Interviewer: The target is a bacterial HTH cro/C1-type domain-containing protein.

Target sequence: MKSLPNIHPGEVLLEEFIVPLGISQNALARATGVPPRRINEIVLGKRSVTADTAVRLAAALGTSERFWLGLQADYDLEEAHRALGPAVDRIARIAA

Starting minibinder: MDVYERIAEQVFRDLGVSEEMIAKVRAHPDFAEVMRQLRRIAELVAESAGEEEALKKFYRQLKRRVRMLEKLIEEEQ

Here is the predicted structure of the unmutated complex.
Amino acid sequence: MKSLPNIHPGEVLLEEFIVPLGISQNALARATGVPPRRINEIVLGKRSVTADTAVRLAAALGTSERFWLGLQADYDLEEAHRALGPAVDRIARIAA
Amino acid sequence: MDVYERIAEQVFRDLGVSEEMIAKVRAHPDFAEVMRQLRRIAELVAESAGEEEALKKFYRQLKRRVRMLEKLIEEEQ
């Protein structure tokens, strides 16, 4: 039944910023001062958005820095839940 | 009822989704996660571009995701 992929920040970057703005990945790389491979790998979901990249994207795209870091955290938490599955429910709460 | 749940109801109406398919979409484990993620995105967009723009983006994104989920459910049948 699991068939819908997790929402990587790169998908948001591509579909909600790059495409609507009508810019290329190379243009975004130039504007942010990062190698084009970094933008491409983020868009493809192969690379995480680090704090350095979040600062650069925020400046270029007019978002907050926390926008990108929040998306990355949400992605990472969902990936962790998928990997752990029911094992999370077996973790005992530490008594006060 | 919160605004995001009201928009989800509007998406189902606008797409003409049958009651049977709505139940399958809402029962699909990915639907709850999509709603959570799209709410988060909308909240972040609202901080930058205002609530009206955030809700418009939420509507478009959810509509796209519901169409994808409909197709996946139909292909599994």
């Amino acid at each position: 039944m699991k068939s819908l992929p997790n929402i990587h920040p790169g998908e948001v970057l591509l579909e909600e910023f790059i495409v609507p703005l009508g810019i290329s990945q190379n243009a975004l790389a130039r504007a942010t001062g990062v190698p084009p491979r970094r933008i491409n790998e983020i868009v493809l979901g192969k690379r995480s958005v680090t704090a350095d990249t979040a600062v650069r994207l925020a400046a270029a795209l007019g978002t907050s820095e926390r926008f990108w870091l929040g998306l990355q955290a949400d992605y990472d938490l969902e990936e962790a839940h998928r990997a752990l599955g029911p094992a999370v429910d077996r973790i005992a709460r530490i008594a006060a | 009822m919160d605004v995001y749940e009201r928009i989800a109801e509007q998406v189902f109406r606008d797409l003409g989704v049958s009651e049977e398919m709505i139940a399958k979409v809402r029962a699909h484990p990915d639907f709850a996660e999509v709603m959570r993620q799209l709410r988060r995105i909308a909240e972040l967009v609202a901080e930058s571009a205002g609530e009206e723009e955030a809700l418009k983006k939420f509507y478009r994104q959810l509509k796209r995701r519901v169409r994808m989920l409909e197709k996946l459910i139909e292909e599994e049948q």

Designer: Every structure and outcome here is a computer model's view of the interface, and none is a laboratory measurement.

Interviewer: The first trial is Arg65Phe, in the binder's helix 4. What happens?

Designer: It is predicted to bind more weakly than the starting design, our initial reference. Arg65 lies against target Ile7 and forms a salt bridge with target Glu11. Phenylalanine could offer packing but no charge, which may be why the model cannot place this variant with confidence.

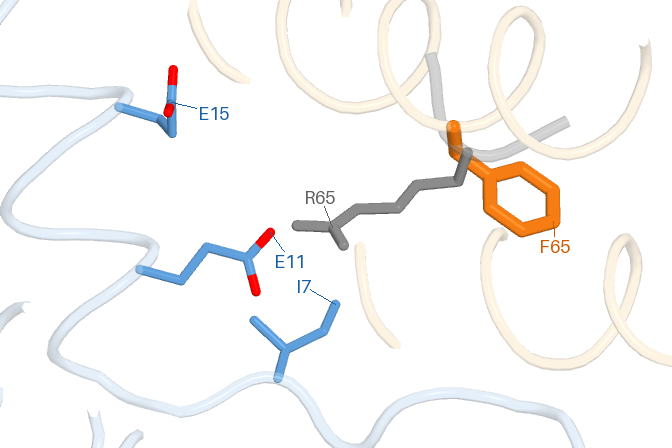
Arg65Phe near target Ile7, Glu11 and Glu15, with the old side chain gray, the new one orange and target residues blue. Only one of the repeated predictions is pictured each time, with dashes for its possible hydrogen bonds; the discussion ignores those that don't recur across predictions.

Interviewer: And Leu72His, further along that helix?

Designer: Predicted affinity falls. Leu72 rests on Ser3 and Leu4 in the target's N-terminal loop. With histidine there is no reliable binding mode, perhaps because a polar ring is a poorer partner for a leucine side chain.

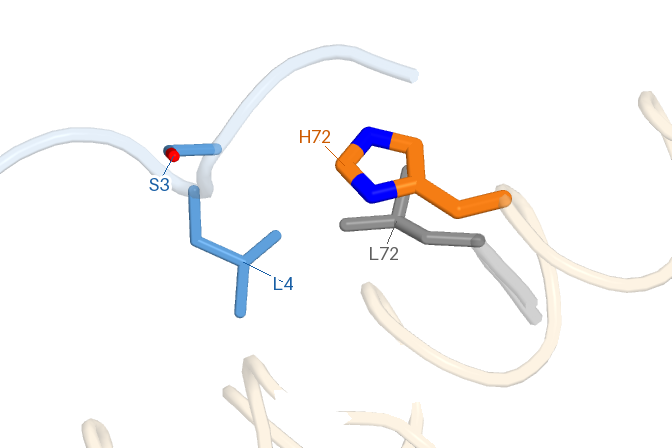
Leu72His beside target Ser3 and Leu4.

Interviewer: What about Lys57Arg, also in helix 4?

Designer: It is predicted to be tolerated, with no real change. Lys57 only grazes target Glu16, whereas arginine packs against it, forms a salt bridge and hydrogen-bonds to its backbone. Elsewhere, binder Leu38 and Gln61 gain contacts and Pro29 loses one. The richer contacts bring no clear benefit, so the reference keeps lysine.

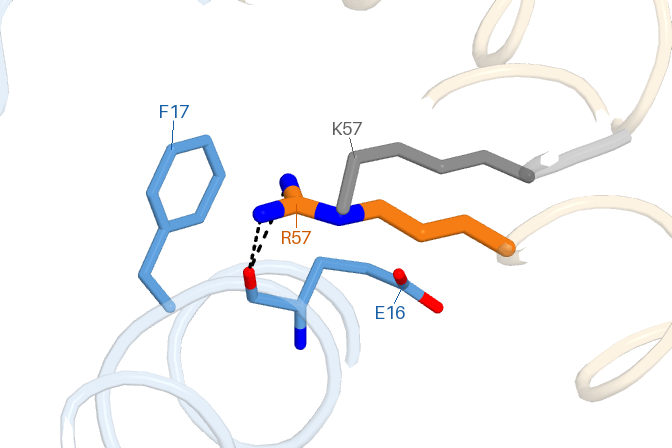
Lys57Arg with target Glu16 and Phe17.

Interviewer: How does Glu47Asp fare in helix 3?

Designer: Predicted affinity holds about level. Neither acid makes a lasting contact with the target, so shortening the side chain probably matters little. Binder Gln61 picks up a hydrogen bond to target Glu15, but the substitution is not kept.

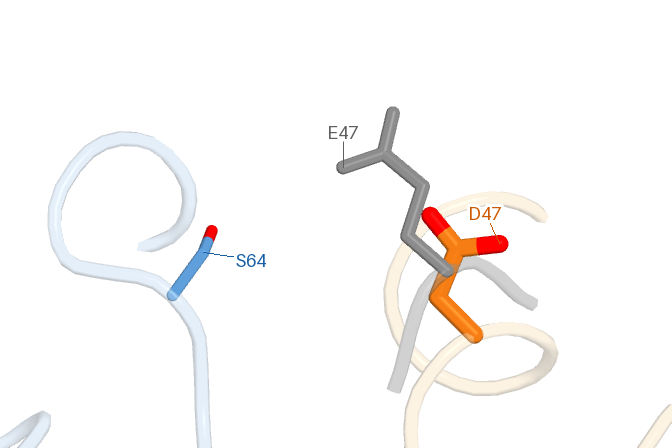
Glu47Asp with target Ser64.

Interviewer: What does Arg40Tyr do in the same helix?

Designer: It is predicted to be damaging. Arg40 forms a salt bridge with Asp74 on a target helix. Tyrosine cannot reproduce that charge pairing, a plausible reason why the variant's position on the target becomes uncertain.

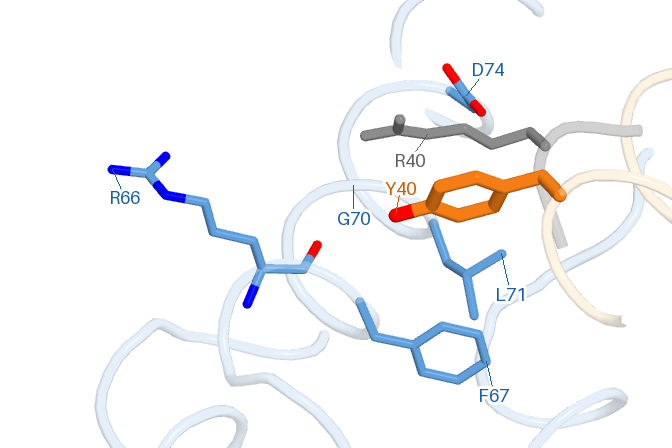
Arg40Tyr with target Arg66, Phe67, Gly70, Leu71 and Asp74.

Interviewer: And Glu33Asp, early in helix 3?

Designer: That design is predicted to bind far more tightly and becomes the reference. Glu33 presses against target Glu78, putting two negative charges together. Aspartate is one carbon shorter and has no persistent target contact.

Binder Arg36 now forms a salt bridge with that Glu78, while binder Gln37 packs against it and gains a hydrogen bond to the backbone of target Ile7. Binder Gln61 loses its hydrogen bond to target Glu16. The likely lesson is that withdrawing a repelling charge lets its neighbors engage.

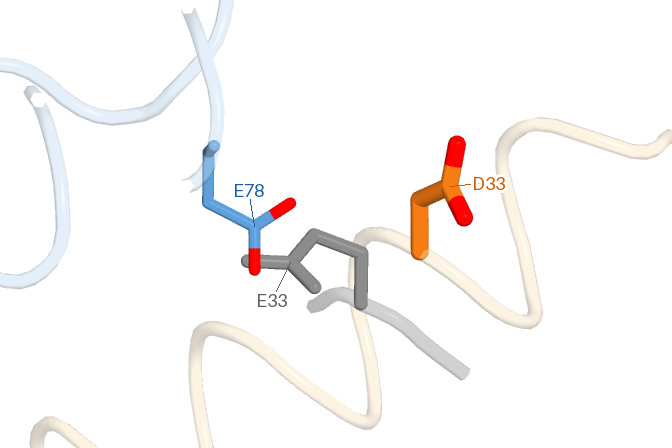
Glu33Asp and target Glu78.

Interviewer: With Asp33 in place, what comes of Gln37Glu, one turn along?

Designer: Predicted affinity falls sharply. Gln37 packs against target Asn6, Ile7 and Glu78, and hydrogen-bonds to Asn6 and the Ile7 backbone. Glutamate has nearly the same shape, but lacks the amide's hydrogen-bond donor and would bring negative charge back toward target Glu78. Either could explain why no convincing complex emerges.

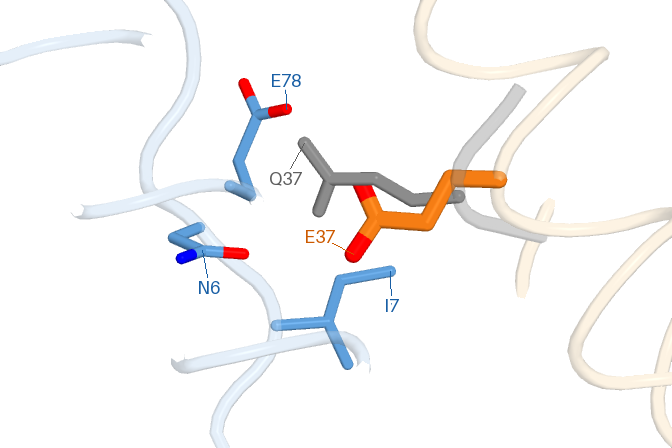
Gln37Glu with target Asn6, Ile7 and Glu78.

Interviewer: And the opposite charge, Gln37Arg?

Designer: It too is predicted to bind much more weakly, and the model finds no dependable placement. Arginine might seem a good partner for target Glu78, but it is longer and cannot accept a hydrogen bond as glutamine does. The site appears to favor a compact, neutral amide over either charge.

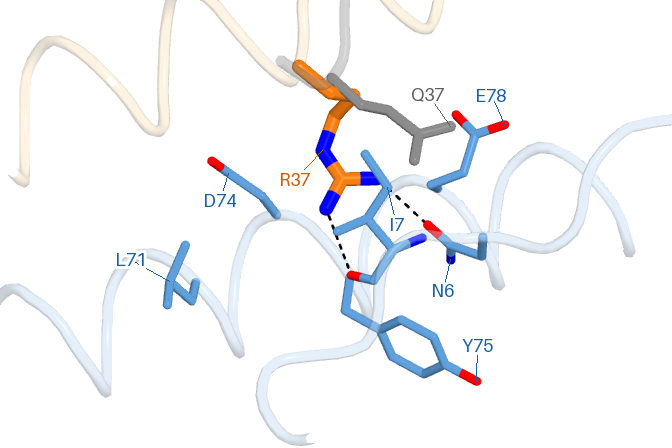
Gln37Arg among target Asn6, Ile7, Leu71, Asp74, Tyr75 and Glu78.

Interviewer: What happens with Arg60Lys in helix 4?

Designer: The substitution is predicted to be highly damaging. Arg60 forms a salt bridge with target Glu16, and with lysine the whole docking becomes doubtful. Arginine's reach and broad charged tip may matter, though one contact hardly explains so large a loss when the charge is preserved.

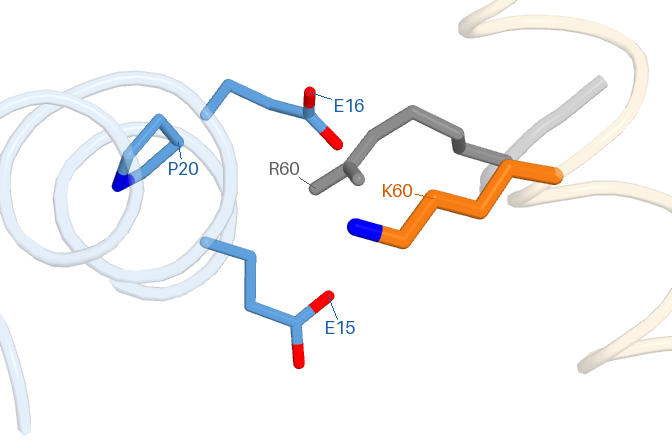
Arg60Lys with target Glu15, Glu16 and Pro20.

Interviewer: How about Val34Trp in helix 3?

Designer: Predicted affinity falls a long way. Val34 just brushes target Leu4, and the tryptophan variant has no well-defined place on the target. The large ring may crowd the interface or the binder's own helices. A light contact need not mean spare room.

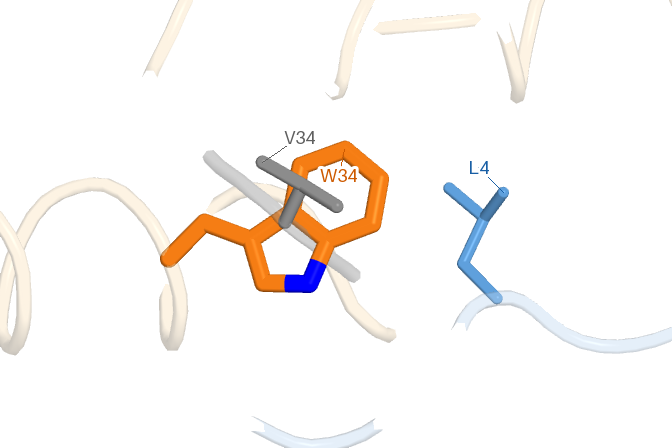
Val34Trp beside target Leu4.

Interviewer: And His28Tyr, in the loop before helix 3?

Designer: The variant is predicted to bind far more weakly. His28 makes only glancing contact with target Met1 and Lys2, yet tyrosine leaves the model unsure how the proteins meet. Those faint contacts do not account for the result.

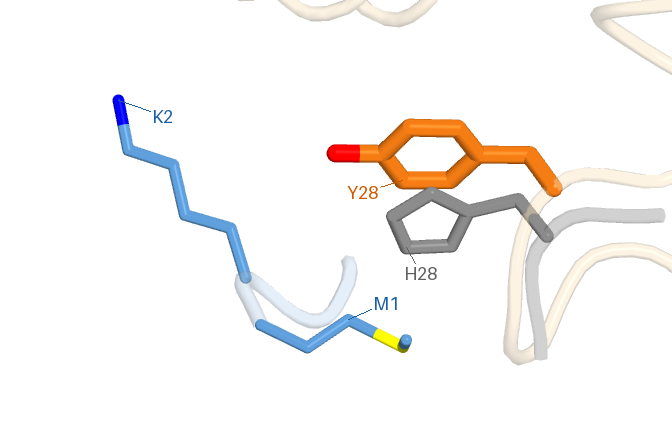
His28Tyr with target Met1 and Lys2.

Interviewer: What is the outcome of Leu69Phe in helix 4?

Designer: It is predicted to be severely damaging. Leu69 nestles against target Leu4, and phenylalanine yields no trustworthy arrangement. Both are hydrophobic, so I suspect the larger, flatter ring fits poorly.

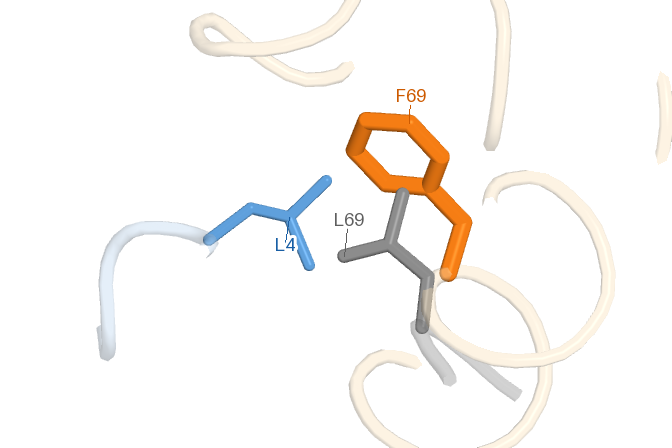
Leu69Phe beside target Leu4.

Interviewer: And next door, Met68Arg?

Designer: Predicted affinity rises greatly, making this the new reference. Met68 packs against target Leu4, while arginine forms salt bridges with both Glu11 and Glu15, one turn apart on a target helix. A long, positive side chain seems well matched to that acidic patch.

The surroundings also shift. Binder Arg65 gains a salt bridge with target Glu15 but loses a hydrogen bond to the backbone of target Pro5, and binder Arg64 gives up target Glu11. In helix 3, Asp30 gains a hydrogen bond to target Ser3, and Asp33 pairs with target Arg82.

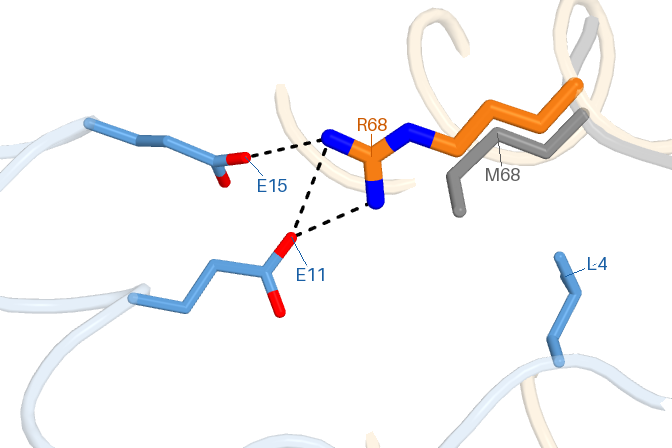
Met68Arg with target Leu4, Glu11 and Glu15.

Interviewer: How does Gln37Arg do now that the binder carries Asp33 and Arg68?

Designer: Again it is predicted to bind much more weakly. The reference's glutamine still hydrogen-bonds to target Asn6 and the Ile7 backbone, and arginine again gives no credible complex. The added salt bridges apparently cannot compensate for disturbing this site.

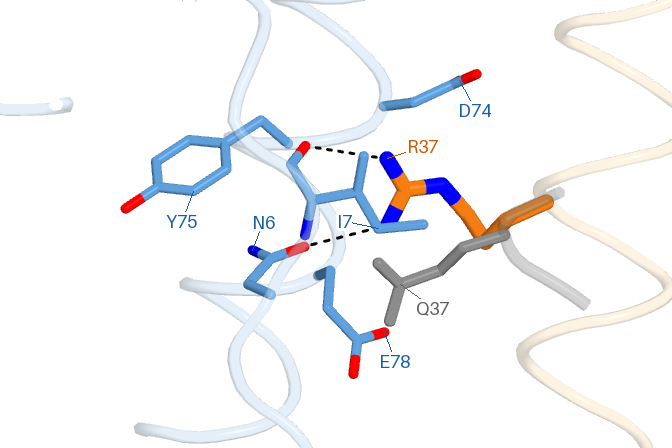
Gln37Arg with target Asn6, Ile7, Asp74, Tyr75 and Glu78.

Interviewer: What about Ile41Lys, in the middle of helix 3?

Designer: Predicted affinity falls steeply. Ile41 sits against target Ile7 and Leu71, both nonpolar, and the lysine variant cannot be docked with any certainty. Burying a charge there is probably costly, even on a target with many acidic residues.

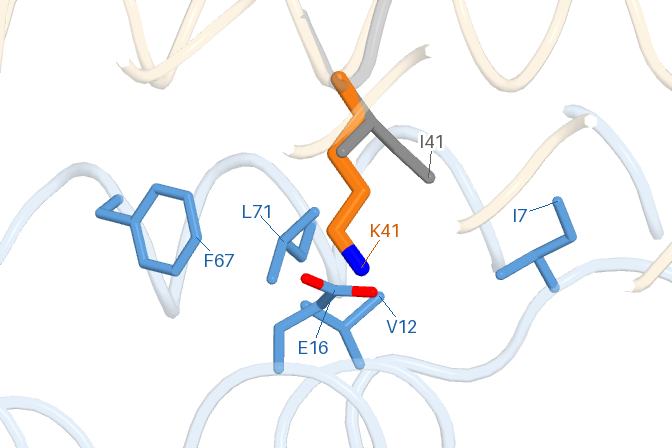
Ile41Lys, laid onto the earlier design's pose, with target Ile7, Val12, Glu16, Phe67 and Leu71.

Interviewer: And Asp30Ser, near the start of that helix?

Designer: It is predicted to be advantageous, and joins the reference. Asp30 packs against target Ser3 and Leu4, hydrogen-bonding to Ser3 and the Leu4 backbone. Serine keeps both Leu4 interactions and lets go of Ser3. Meanwhile, binder His28 and Pro29 settle against target Met1, and His28 hydrogen-bonds to the backbone of target Lys2. The smaller, neutral side chain may let the target's N-terminus lie closer.

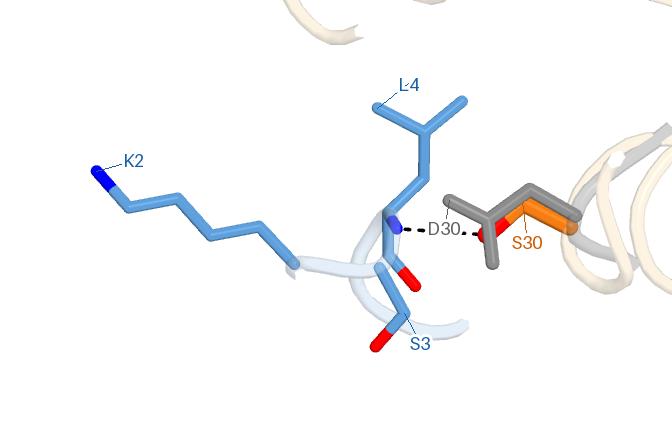
Asp30Ser with target Lys2, Ser3 and Leu4.

Interviewer: What does Leu44Ala do, further along helix 3?

Designer: The design is predicted to bind far more weakly. Leu44 covers target Phe67, Gly70 and Leu71, where the glycine leaves room for a sizeable side chain. Alanine is probably too small to fill that space, and the modelled binder no longer finds a definite position.

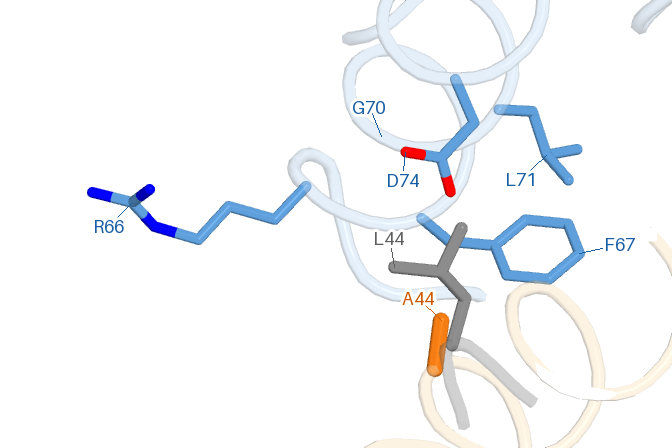
Leu44Ala, laid onto the earlier design's pose, with target Arg66, Phe67, Gly70, Leu71 and Asp74.

Interviewer: And Gln37Met?

Designer: Predicted affinity falls, though less drastically than with the charged replacements. Methionine preserves the packing against target Asn6, Ile7 and Glu78, but loses glutamine's hydrogen bonds to Asn6, Glu78 and the Ile7 backbone. This suggests that a neutral side chain of similar size can hold the arrangement, while the amide adds strength. Glutamine stays.

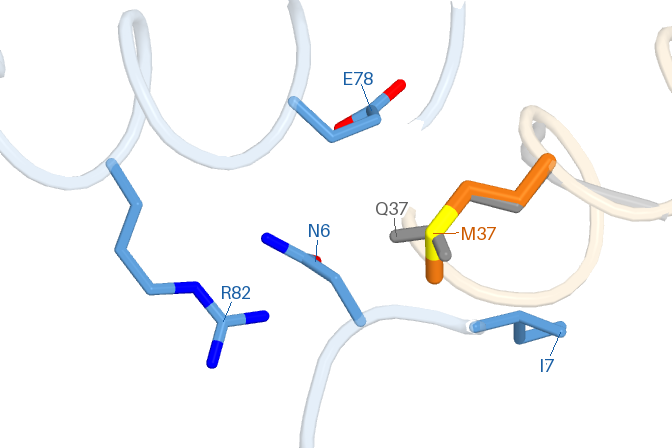
Gln37Met with target Asn6, Ile7, Glu78 and Arg82.

Interviewer: Which design comes out best overall?

Designer: The one carrying Glu33Asp, Met68Arg and Asp30Ser. It is predicted to bind far more tightly than the starting design, with a confidently modelled interface.

Final sequence: MDVYERIAEQVFRDLGVSEEMIAKVRAHPSFADVMRQLRRIAELVAESAGEEEALKKFYRQLKRRVRRLEKLIEEEQ

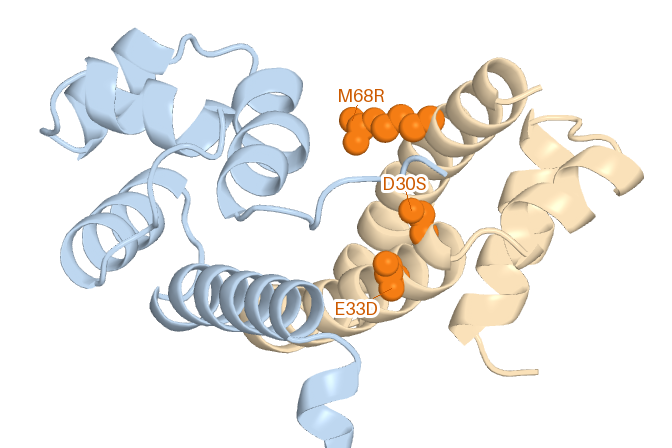
The whole final complex, with the target pale blue, the binder pale orange and side chains that differ from the start as orange spheres.

Interviewer: So what does this target want from a binder?

Designer: The predictions favor well-fitted aliphatic side chains on its nonpolar surfaces: binder Ile41 and Leu44 over target Ile7, Phe67, Gly70 and Leu71, and binder Leu69 and Leu72 against target Leu4. Alongside these, binder position 37 does best with glutamine, whose amide links target Asn6, Glu78 and the Ile7 backbone.

For the target's acids, they favor arginine: binder Arg65 and Arg68 for Glu11 and Glu15, Arg60 for Glu16, and Arg40 for Asp74. Short side chains suit the start of the binder's helix 3, with Ser30 at the backbone of target Leu4, and Asp33 clear of target Glu78 and paired with target Arg82.

They disfavor crowding target Glu78 with another acid, placing charge at binder positions 37 or 41, and shrinking Leu44. Every aromatic substitution tried, at binder positions 28, 34, 40, 65, 69 and 72, is also predicted to weaken binding.